# Reshaping a minibinder against a bacterial short-chain dehydrogenase

The starting design was a 79-residue minibinder that met its target, a bacterial short-chain dehydrogenase, with two helices and a strand. All structures and binding outcomes described here were predicted by computer, not measured in a laboratory.

Target sequence: MNKELNDKLVLITGASSGIGKGMARTLCHNGYNLVLTSRSTEKLSQLKDELSDFSEKIHLIACDLTNSDDIENLYKKTLEIGFVECIISNAGLGRFSSIDQMSVEDWDVQINTNLRPSFLLARLFVSQMKKNKTGHLVFINSVAGKYGHSFSNSTAYVSSKYALRGFADSLRTELRDYNVKVSSVYPGAIDTEFWDAINVNFARNEMLSIDDLSETILHVIKAPNSSVIEDVVVRRTAGDF

Starting binder sequence: GKTPYTLEELIKVLKPMVEEMNADDDDPSNYKLDESEDGSTFSVKVTEDGKTVIDFTGSEEDVADKLFEAILIIAADYF

In silico complex, binder last:
């Protein structure tokens, strides 16, 4: 397969760690151009240095996803780079307490981090996708967005992930006439680099590998133009813990 | 409990997680573990930038179960 012909530009939010970082690696090795964003460019610069063979294809833009002015700036700077064929919306923040101990501020921040940025990004970026009759929004959700009954003291987190599913479903219906795809990914526990430094004997071999999950998401992005993979649930074979 | 790990084992994971979350902030109140005098109740509290990330109170088993779930989510989303 000739990967030299892949010129597409992909925006990845939450790109400095976890699955966002894994997707950045996977997409670079598959010939994609990238806009990588997170609140801090220091971690993004480390990632770009790691991927130095692809340096000309990697564009870094700092963005606080809770700040709509930052998202407007991200959009404007990205337009100067090119047309975004695919957005991987990947941001997550959890605050965990009983319902009567959950502050309004801690509740709100989960909505403002886990849900609202997807709306703000879609609102701006779909304009060019509609004009071009091509594009793809990929929302990184969580099994917490499908199986909320399994998660204790997590009402805001679960609510935000369920709402993201509702947003994606409604957006998909709206965008079909413009040949713009919408996909939701629901991963379970993920074996991130965090676990490398931990001296507790966790069953990491029963967590999802970032590489395997990234390849699954790559398959979603590469689906033929005539079809869309709308929802993907990826869990340990044994199920959730 | 439901988790295969003891609270003690989970605290060993939690402490470096809290340190990483608060890399430039050495405020000792970013992590707090309390045990009631009779040993029946445990409380774990974690903050980041002055905001509560974890606030669990209950039996040792209840806190361990909740902490395990939270650690898995945070490890996936934050790191």
């Amino acid at each position: 397969m000739n990967k030299e012909l892949n010129d597409k530009l992909v925006l990845i939010t939450g790109a400095s760690s976890g699955i966002g970082k894994g997707m950045a690696r996977t997409l670079c090795h598959n010939g994609y151009n990238l806009v990588l964003t997170s609140r801090s460019t220091e971690k993004l610069s480390q990632l770009k240095d790691e991927l130095s063979d692809f340096s000309e294809k990697i564009h870094l833009i700092a963005c606080d996803l809770t700040n709509s002015d930052d998202i407007e700036n991200l959009y404007k700077k990205t337009l100067e780079i090119g047309f975004v064929e695919c957005i991987i919306s990947n941001a997550g923040l959890g605050r965990f307490s009983s319902i009567d101990q959950m502050s309004v501020e801690d509740w709100d921040v989960q909505i403002n981090t886990n849900l609202r940025p997807s709306f703000l990004l879609a609102r701006l970026f779909v304009s060019q996708m509609k004009k071009n009759k091509t594009g793809h929004l990929v929302f990184i959700n969580s099994v917490a967005g499908k199986y909320g009954h399994s998660f204790s003291n997590s009402t805001a987190y679960v609510s935000s992930k369920y709402a993201l599913r509702g947003f994606a479903d409604s957006l998909r219906t709206e965008l079909r006439d413009y040949n713009v795809k919408v996909s939701s990914v629901y991963p379970g526990a993920i074996d991130t680099e965090f676990w490398d430094a931990i001296n507790v004997n966790f069953a990491r071999n029963e967590m999802l590998s970032i590489d395997d999950l990234s390849e699954t998401i790559l398959h979603v992005i590469k689906a033929p133009n005539s079809s869309v993979i709308e929802d993907v649930v990826v869990r340990r074979t044994a199920g959730d813990f | 409990g439901k988790t295969p790990y003891t609270l003690e084992e989970l605290i060993k994971v939690l402490k470096p997680m809290v340190e990483e979350m608060n890399a430039d902030d050495d405020d000792p109140s970013n992590y707090k573990l309390d045990e009631s005098e009779d040993g029946s109740t445990f409380s774990v509290k974690v903050t980041e930038d002055g905001k509560t990330v974890i606030d669990f109170t209950g039996s040792e088993e209840d806190v361990a179960d909740k902490l395990f779930e939270a650690i898995l989510i945070i490890a996936a989303d934050y790191f």

The binder's first helix lay against a hydrophobic patch formed by the target's Phe194, Trp195, Ile198, Val200 and Phe202. Its second helix ran between that patch and the target's Phe96, Phe151 and Tyr157. On its third strand, Val53 and Asp55 made backbone hydrogen bonds with the target's Phe96.

## Variant 1

Phenylalanine went in place of Met17 and proline in place of Ala76, which had rested on the target's Phe194 and Ile190, respectively. The variant scored far below the starting design and had no reliable pose. Proline lacks a backbone NH and may have distorted the second helix, though the rigid phenyl ring could also have fitted poorly.

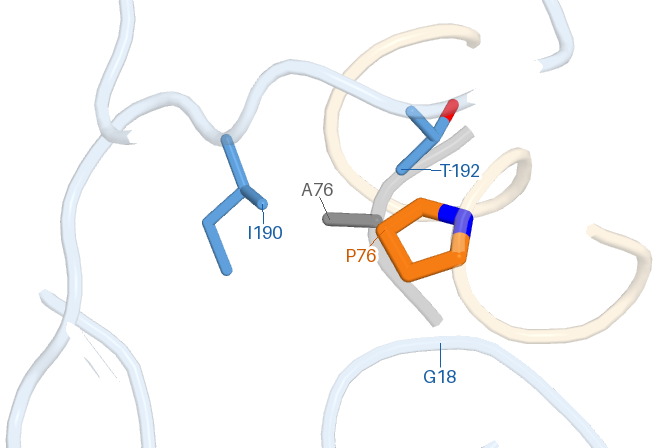
Proline in place of Ala76 near the target's Gly18, Ile190 and Thr192, with the old side chain gray, the new one orange and target residues blue. Each close-up shows one of several predicted models, with close polar atoms joined by dashes; the text follows the consensus of the predictions, so the two can differ.

## Variant 2

This variant had isoleucine in place of Val13, alanine in place of Thr52 and leucine in place of Ala75. Val13 had nestled in the hydrophobic patch, Ala75 had touched the target's Phe194 and Trp195, and Thr52 was peripheral. It underperformed the starting design in silico, and its placement was uncertain. Two larger side chains may have crowded the patch.

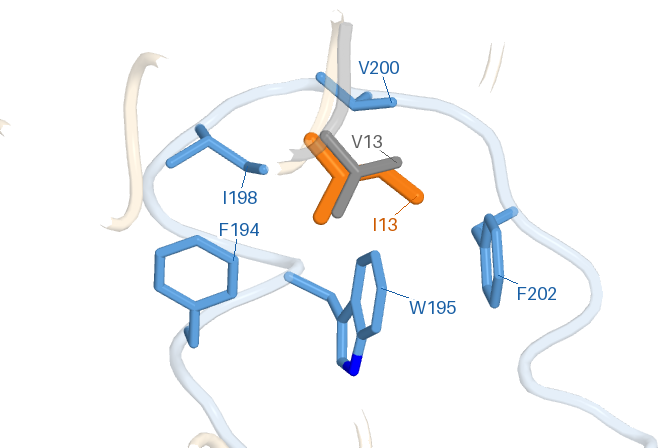
Isoleucine in place of Val13 among the target's Phe194, Trp195, Ile198, Val200 and Phe202.

## Variant 3

Asparagine stood in place of Lys12, tryptophan in place of Thr52 and methionine in place of Ile73. Lys12 had leaned on the target's Val200, and Ile73 on its Phe96, Phe151 and Tyr157. The result scored below the starting design. Without a dependable pose, I can only suspect that flexible methionine filled the aromatic pocket less well.

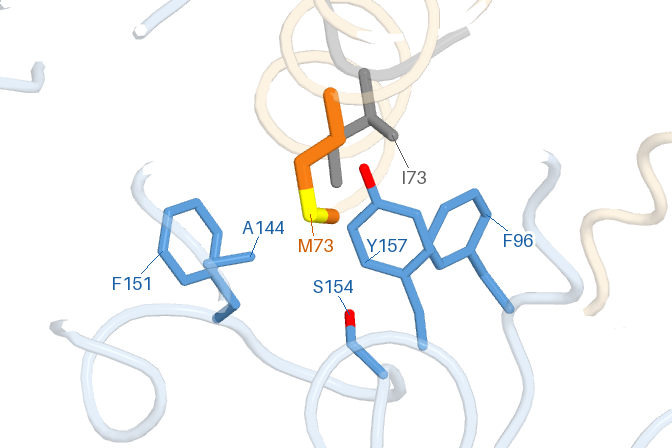
Methionine in place of Ile73 beside the target's Phe96, Phe151 and Tyr157.

## Variant 4

Three residues that touched the target's Phe96 changed: glycine in place of Ala70, glutamine in place of Ile73 and phenylalanine in place of Ile74. The variant underperformed by a wide margin in silico, with no trustworthy binding mode. Glycine tends to loosen helices, and a polar amide probably suited the aromatic surroundings poorly.

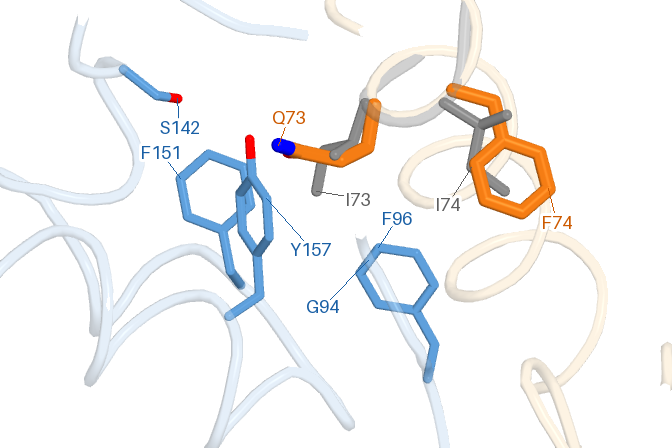
Glutamine and phenylalanine in place of Ile73 and Ile74, overlaid on the earlier pose near the target's Phe96, Phe151 and Tyr157.

## Variant 5

Next came tyrosine in place of Leu10, leucine in place of Lys12 and leucine in place of Ala75. The originals had touched the target's Phe202, Val200 and Phe194–Trp195 pair, respectively. This scored far below the starting design and could not be placed reliably. Leu75 had now appeared in two losing variants, hinting at limited room there.

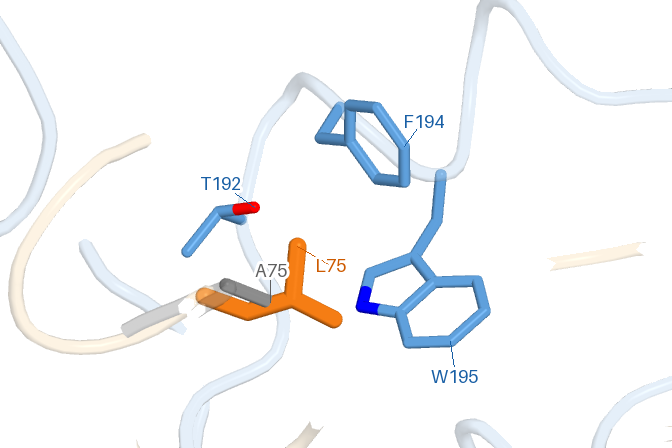
Leucine in place of Ala75 against the target's Thr192, Phe194 and Trp195.

## Variant 6

The substitutions were arginine in place of Lys51, lysine in place of Ile74 and tryptophan in place of Tyr78. Lys51 had grazed the target's Arg95 and Asp106, Ile74 had covered its Phe96, and Tyr78's backbone had bonded to its Ser17. In silico the variant underperformed badly, and its pose was unresolved. Putting a charge into the hydrophobic contact at position 74 was one plausible cost.

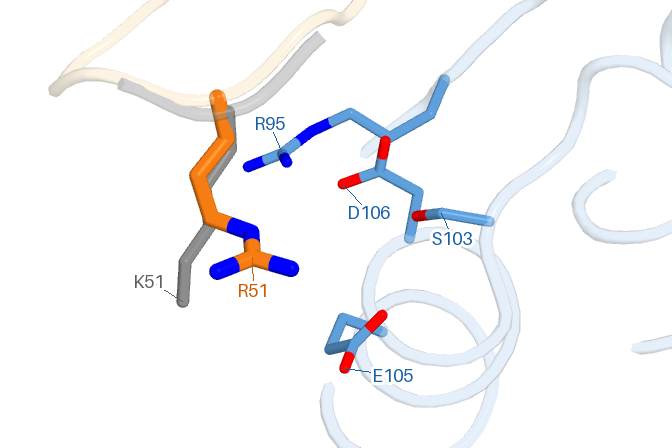
Arginine in place of Lys51, overlaid on the earlier pose near the target's Arg95, Glu105 and Asp106.

## Variant 7

Asparagine went in place of Glu9, arginine in place of Asp77 and isoleucine in place of Phe79. Glu9 had only brushed the target's Val200, whereas Asp77 had hydrogen-bonded to its Tyr157 and Phe79 had rested on its Phe194. The variant scored far below the starting design, without a credible pose. A long, positive arginine probably could not reproduce the short carboxylate's bond.

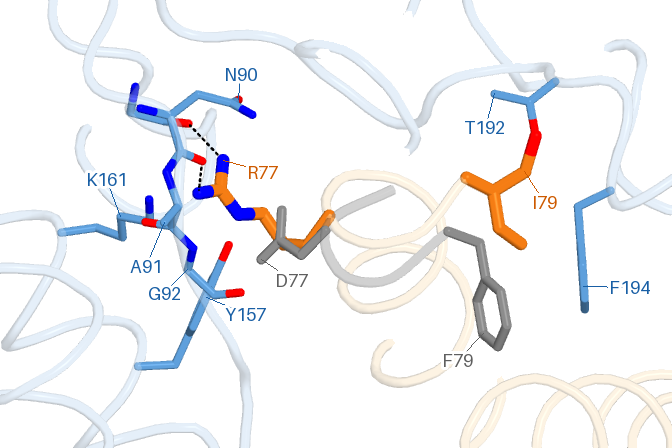
Arginine and isoleucine in place of Asp77 and Phe79 near the target's Gly92, Tyr157, Lys161 and Phe194.

## Variant 8

Here isoleucine was in place of Val13, glutamate in place of Met17 and alanine in place of Ile54. The first two had contacted the hydrophobic patch, while Ile54 had scarcely reached the target's Phe96. The design underperformed heavily in silico, and its position was again doubtful. Burying glutamate against the target's Phe194 would likely be costly, and Val13's replacement may have added crowding.

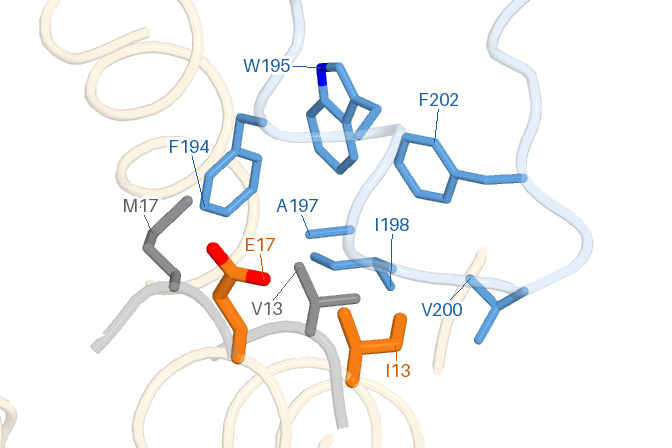
Isoleucine and glutamate in place of Val13 and Met17 near the target's Phe194, Trp195 and Ile198.

## Variant 9

Leucine went in place of Met17, a neighbor of the target's Phe194, and valine in place of Leu72, which had reached its Ala189, Trp195 and Phe241. The pair scored below the starting design. Leu17 kept its contact, but Val72 touched only Ala189, and the binder's Lys12 left the target's Val200. Valine was probably too short to reach the two rings.

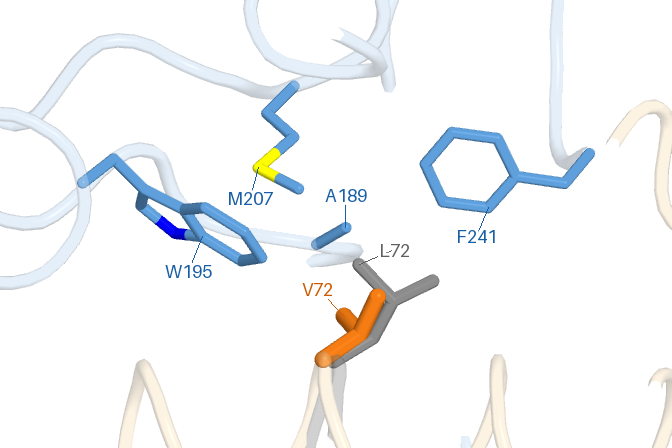
Valine in place of Leu72 near the target's Ala189, Trp195 and Phe241.

## Variant 10

This variant combined arginine in place of Lys51, asparagine in place of Asp55 and proline in place of Glu69. Lys51 had been marginal, Asp55 had paired with the target's Phe96 backbone, and Glu69 had hydrogen-bonded to its Ser152 backbone. It outperformed the starting design in silico and became the best design so far.

Arg51 formed a salt bridge with the target's Glu105, despite lying near its like-charged Arg95. Asn55 preserved the backbone pairing, and Pro69 settled against the target's Phe151. Either new contact could have helped. Arg51's presence here also suggested that variant 6 had suffered from its other substitutions.

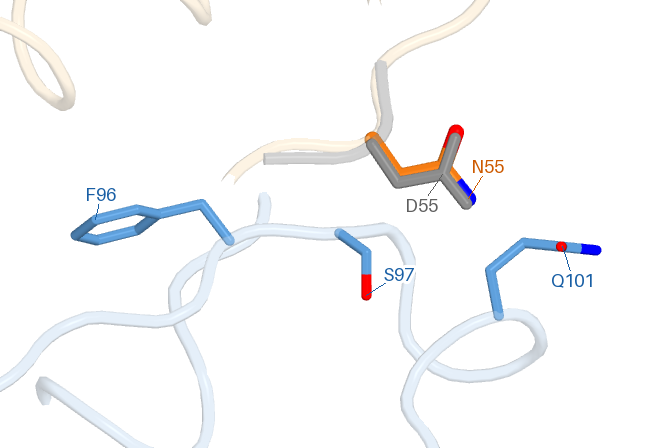
Asparagine in place of Asp55 beside the target's Phe96, Ser97 and Gln101.

## Variant 11

The new best design received lysine in place of Arg51, proline in place of Val53 and phenylalanine in place of Tyr78. Arg51 had bridged to the target's Glu105, Val53 had paired with its Phe96, and Tyr78 now lay on its Leu93. The variant scored far below its parent, with no convincing pose. Proline cannot donate a backbone hydrogen bond and may have broken the strand pairing.

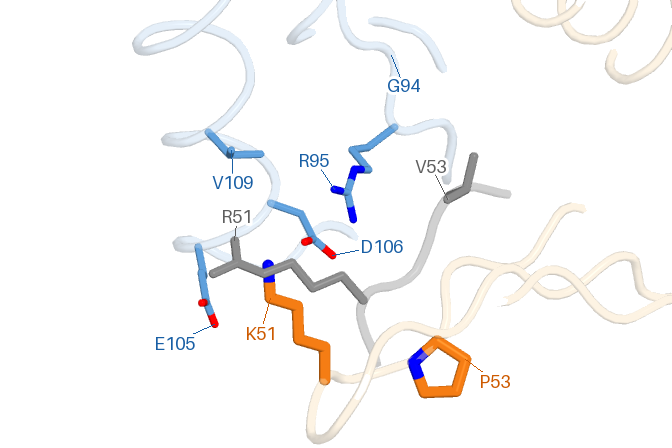
Lysine and proline in place of Arg51 and Val53, overlaid on the earlier pose near the target's Arg95, Glu105 and Asp106.

## Variant 12

Serine went in place of Thr52, leucine in place of Lys66 and lysine in place of Tyr78. Thr52 had remained peripheral, Lys66 had touched the target's Asn153, and Tyr78 its Leu93. This scored above variant 10 and was carried forward. Leu66 lay against both Ser152 and Asn153 of the target, Lys78's backbone bonded to its Ser17, and Ser52 stayed marginal. Leucine's broader packing may have contributed, although no variant isolated it.

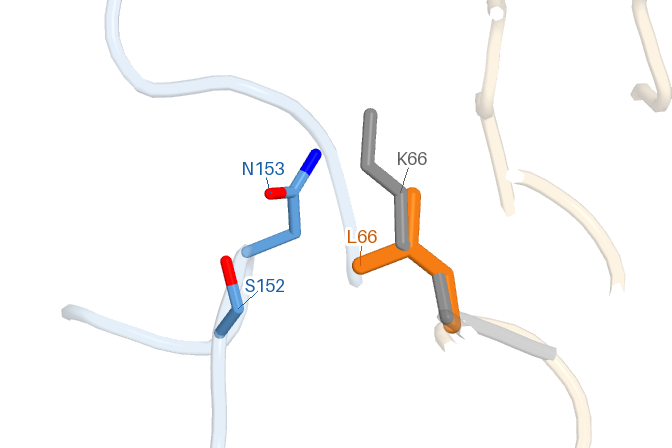
Leucine in place of Lys66 against the target's Ser152 and Asn153.

## Variant 13

Tyrosine was put in place of both Met17, which touched the target's Phe194, and Arg51, which by now bridged to its Glu105 and Asp106. The variant underperformed the best design so far in silico. Tyr17 retained its contact and some packing appeared elsewhere, but Tyr51 hardly reached the acidic pair. Losing the salt bridges was the likeliest cause.

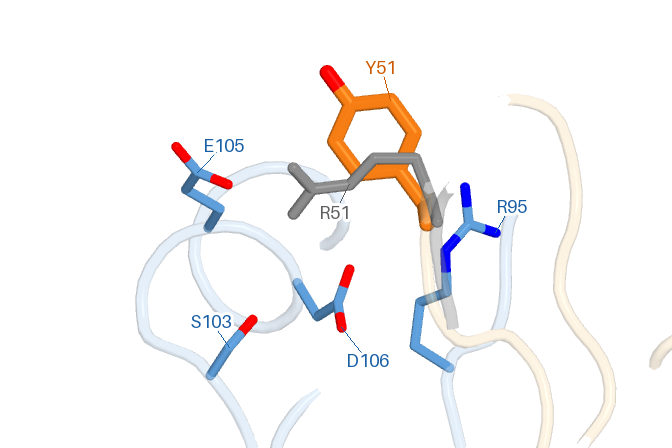
Tyrosine in place of Arg51 near the target's Arg95, Glu105 and Asp106.

## Variant 14

Valine went in place of Pro16, which had touched the target's Ile198, and proline in place of Asp25, a loop residue with no lasting contact. The pair outperformed variant 12 in silico and became the best design so far.

Val16 reached the target's Ala197 as well as Ile198, and Pro25 met its Glu42. The binder's Glu9 and Val13 gained contacts with the hydrophobic patch, and its Asp24 formed a salt bridge with the target's Lys43. Removing a proline may have regularized the helix, while adding one may have steadied the loop and removed a negative charge near Glu42.

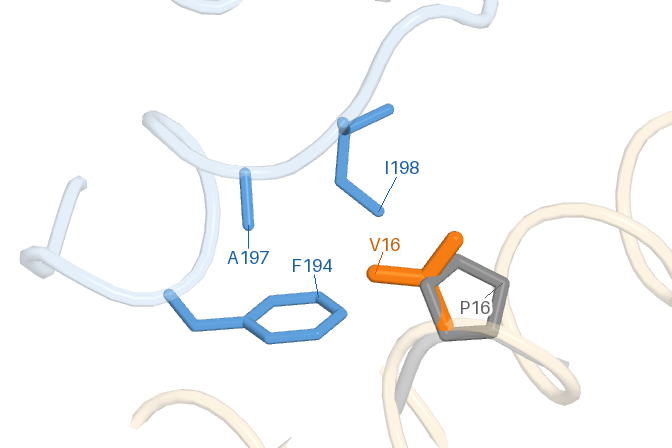
Valine in place of Pro16 beside the target's Phe194, Ala197 and Ile198.

## Variant 15

This variant had proline in place of Val16, aspartate in place of Pro25 and lysine in place of Glu48. Those residues had contacted the target's Ala197 and Ile198, its Glu42, and its Arg95, the last through a salt bridge. It scored below variant 14. The Ala197 contact vanished, Asp25 found no steady partner, and the binder's Glu9 and Lys12 left the target's Val200. Lys48 now faced a like charge, so repulsion probably compounded the reversions.

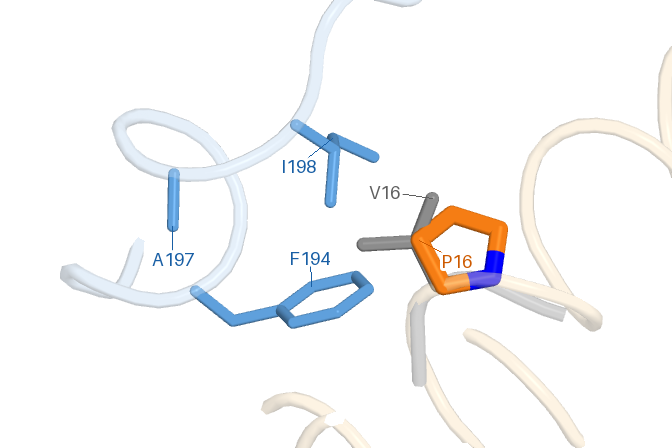
Proline in place of Val16 near the target's Phe194, Ala197 and Ile198.

## Variant 16

Isoleucine went in place of Tyr5, and threonine in place of both Asn55 and Ala70. Tyr5 had touched the target's Phe202 and hydrogen-bonded to its Ala203 backbone, while the other two had engaged its Phe96. In silico, this underperformed the best design so far. Both threonines kept their contacts. Ile5 touched the target's Val200 and Phe202 but lost the hydrogen bond, and the binder's Lys12, Val13 and Val16 each shed a contact. Tyrosine may have helped seat the first helix.

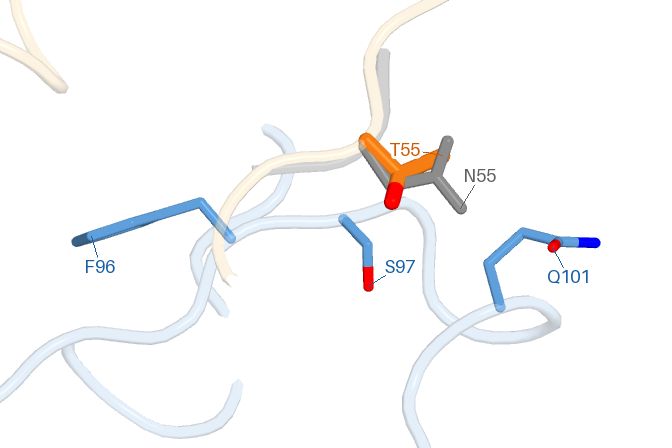
Threonine in place of Asn55 beside the target's Phe96, Ser97 and Gln101.

## The final design

Variant 14 was the best overall, scoring far above the starting design with a confidently predicted interface. It carried Val16, Pro25, Arg51, Ser52, Asn55, Leu66, Pro69 and Lys78.

Final binder sequence: GKTPYTLEELIKVLKVMVEEMNADPDDPSNYKLDESEDGSTFSVKVTEDGRSVINFTGSEEDVADLLFPAILIIAADKF

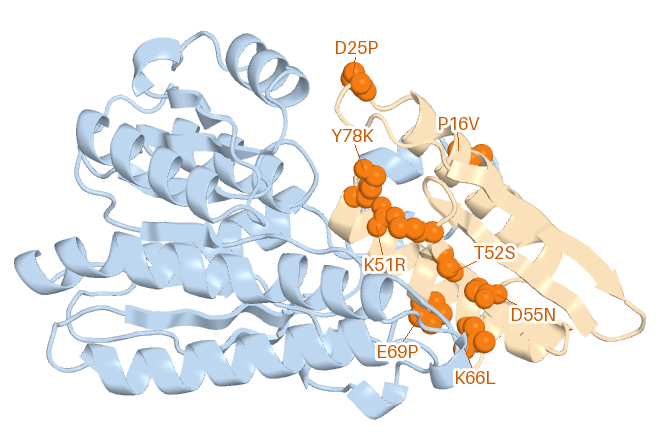
The final complex, with the target pale blue, the binder pale orange and the substituted side chains as orange spheres.

## What this target wants

The predictions favored closely fitted hydrophobic side chains on the target's aromatic surfaces: the binder's Val13, Met17, Leu72 and small Ala75 around Phe194 and Trp195, and its Ala70, Ile73 and Ile74 around Phe96. They also favored keeping the polar anchors, namely the binder's Tyr5 bonding to the target's Ala203, Asp77 bonding to Tyr157, and the backbones of positions 53 and 55 pairing with Phe96.

The gains came around that core, with arginine at 51 facing the target's Glu105, valine at 16, leucine at 66 and prolines at 25 and 69. An acidic residue at 48 suited the target's Arg95.

The predictions argued against extra bulk at 13 or 75, a shorter side chain at 72, charges at 17 or 74, positive residues at 48 or 77, and proline at 53 or 76. Because every variant combined substitutions, each single-position preference remains an inference.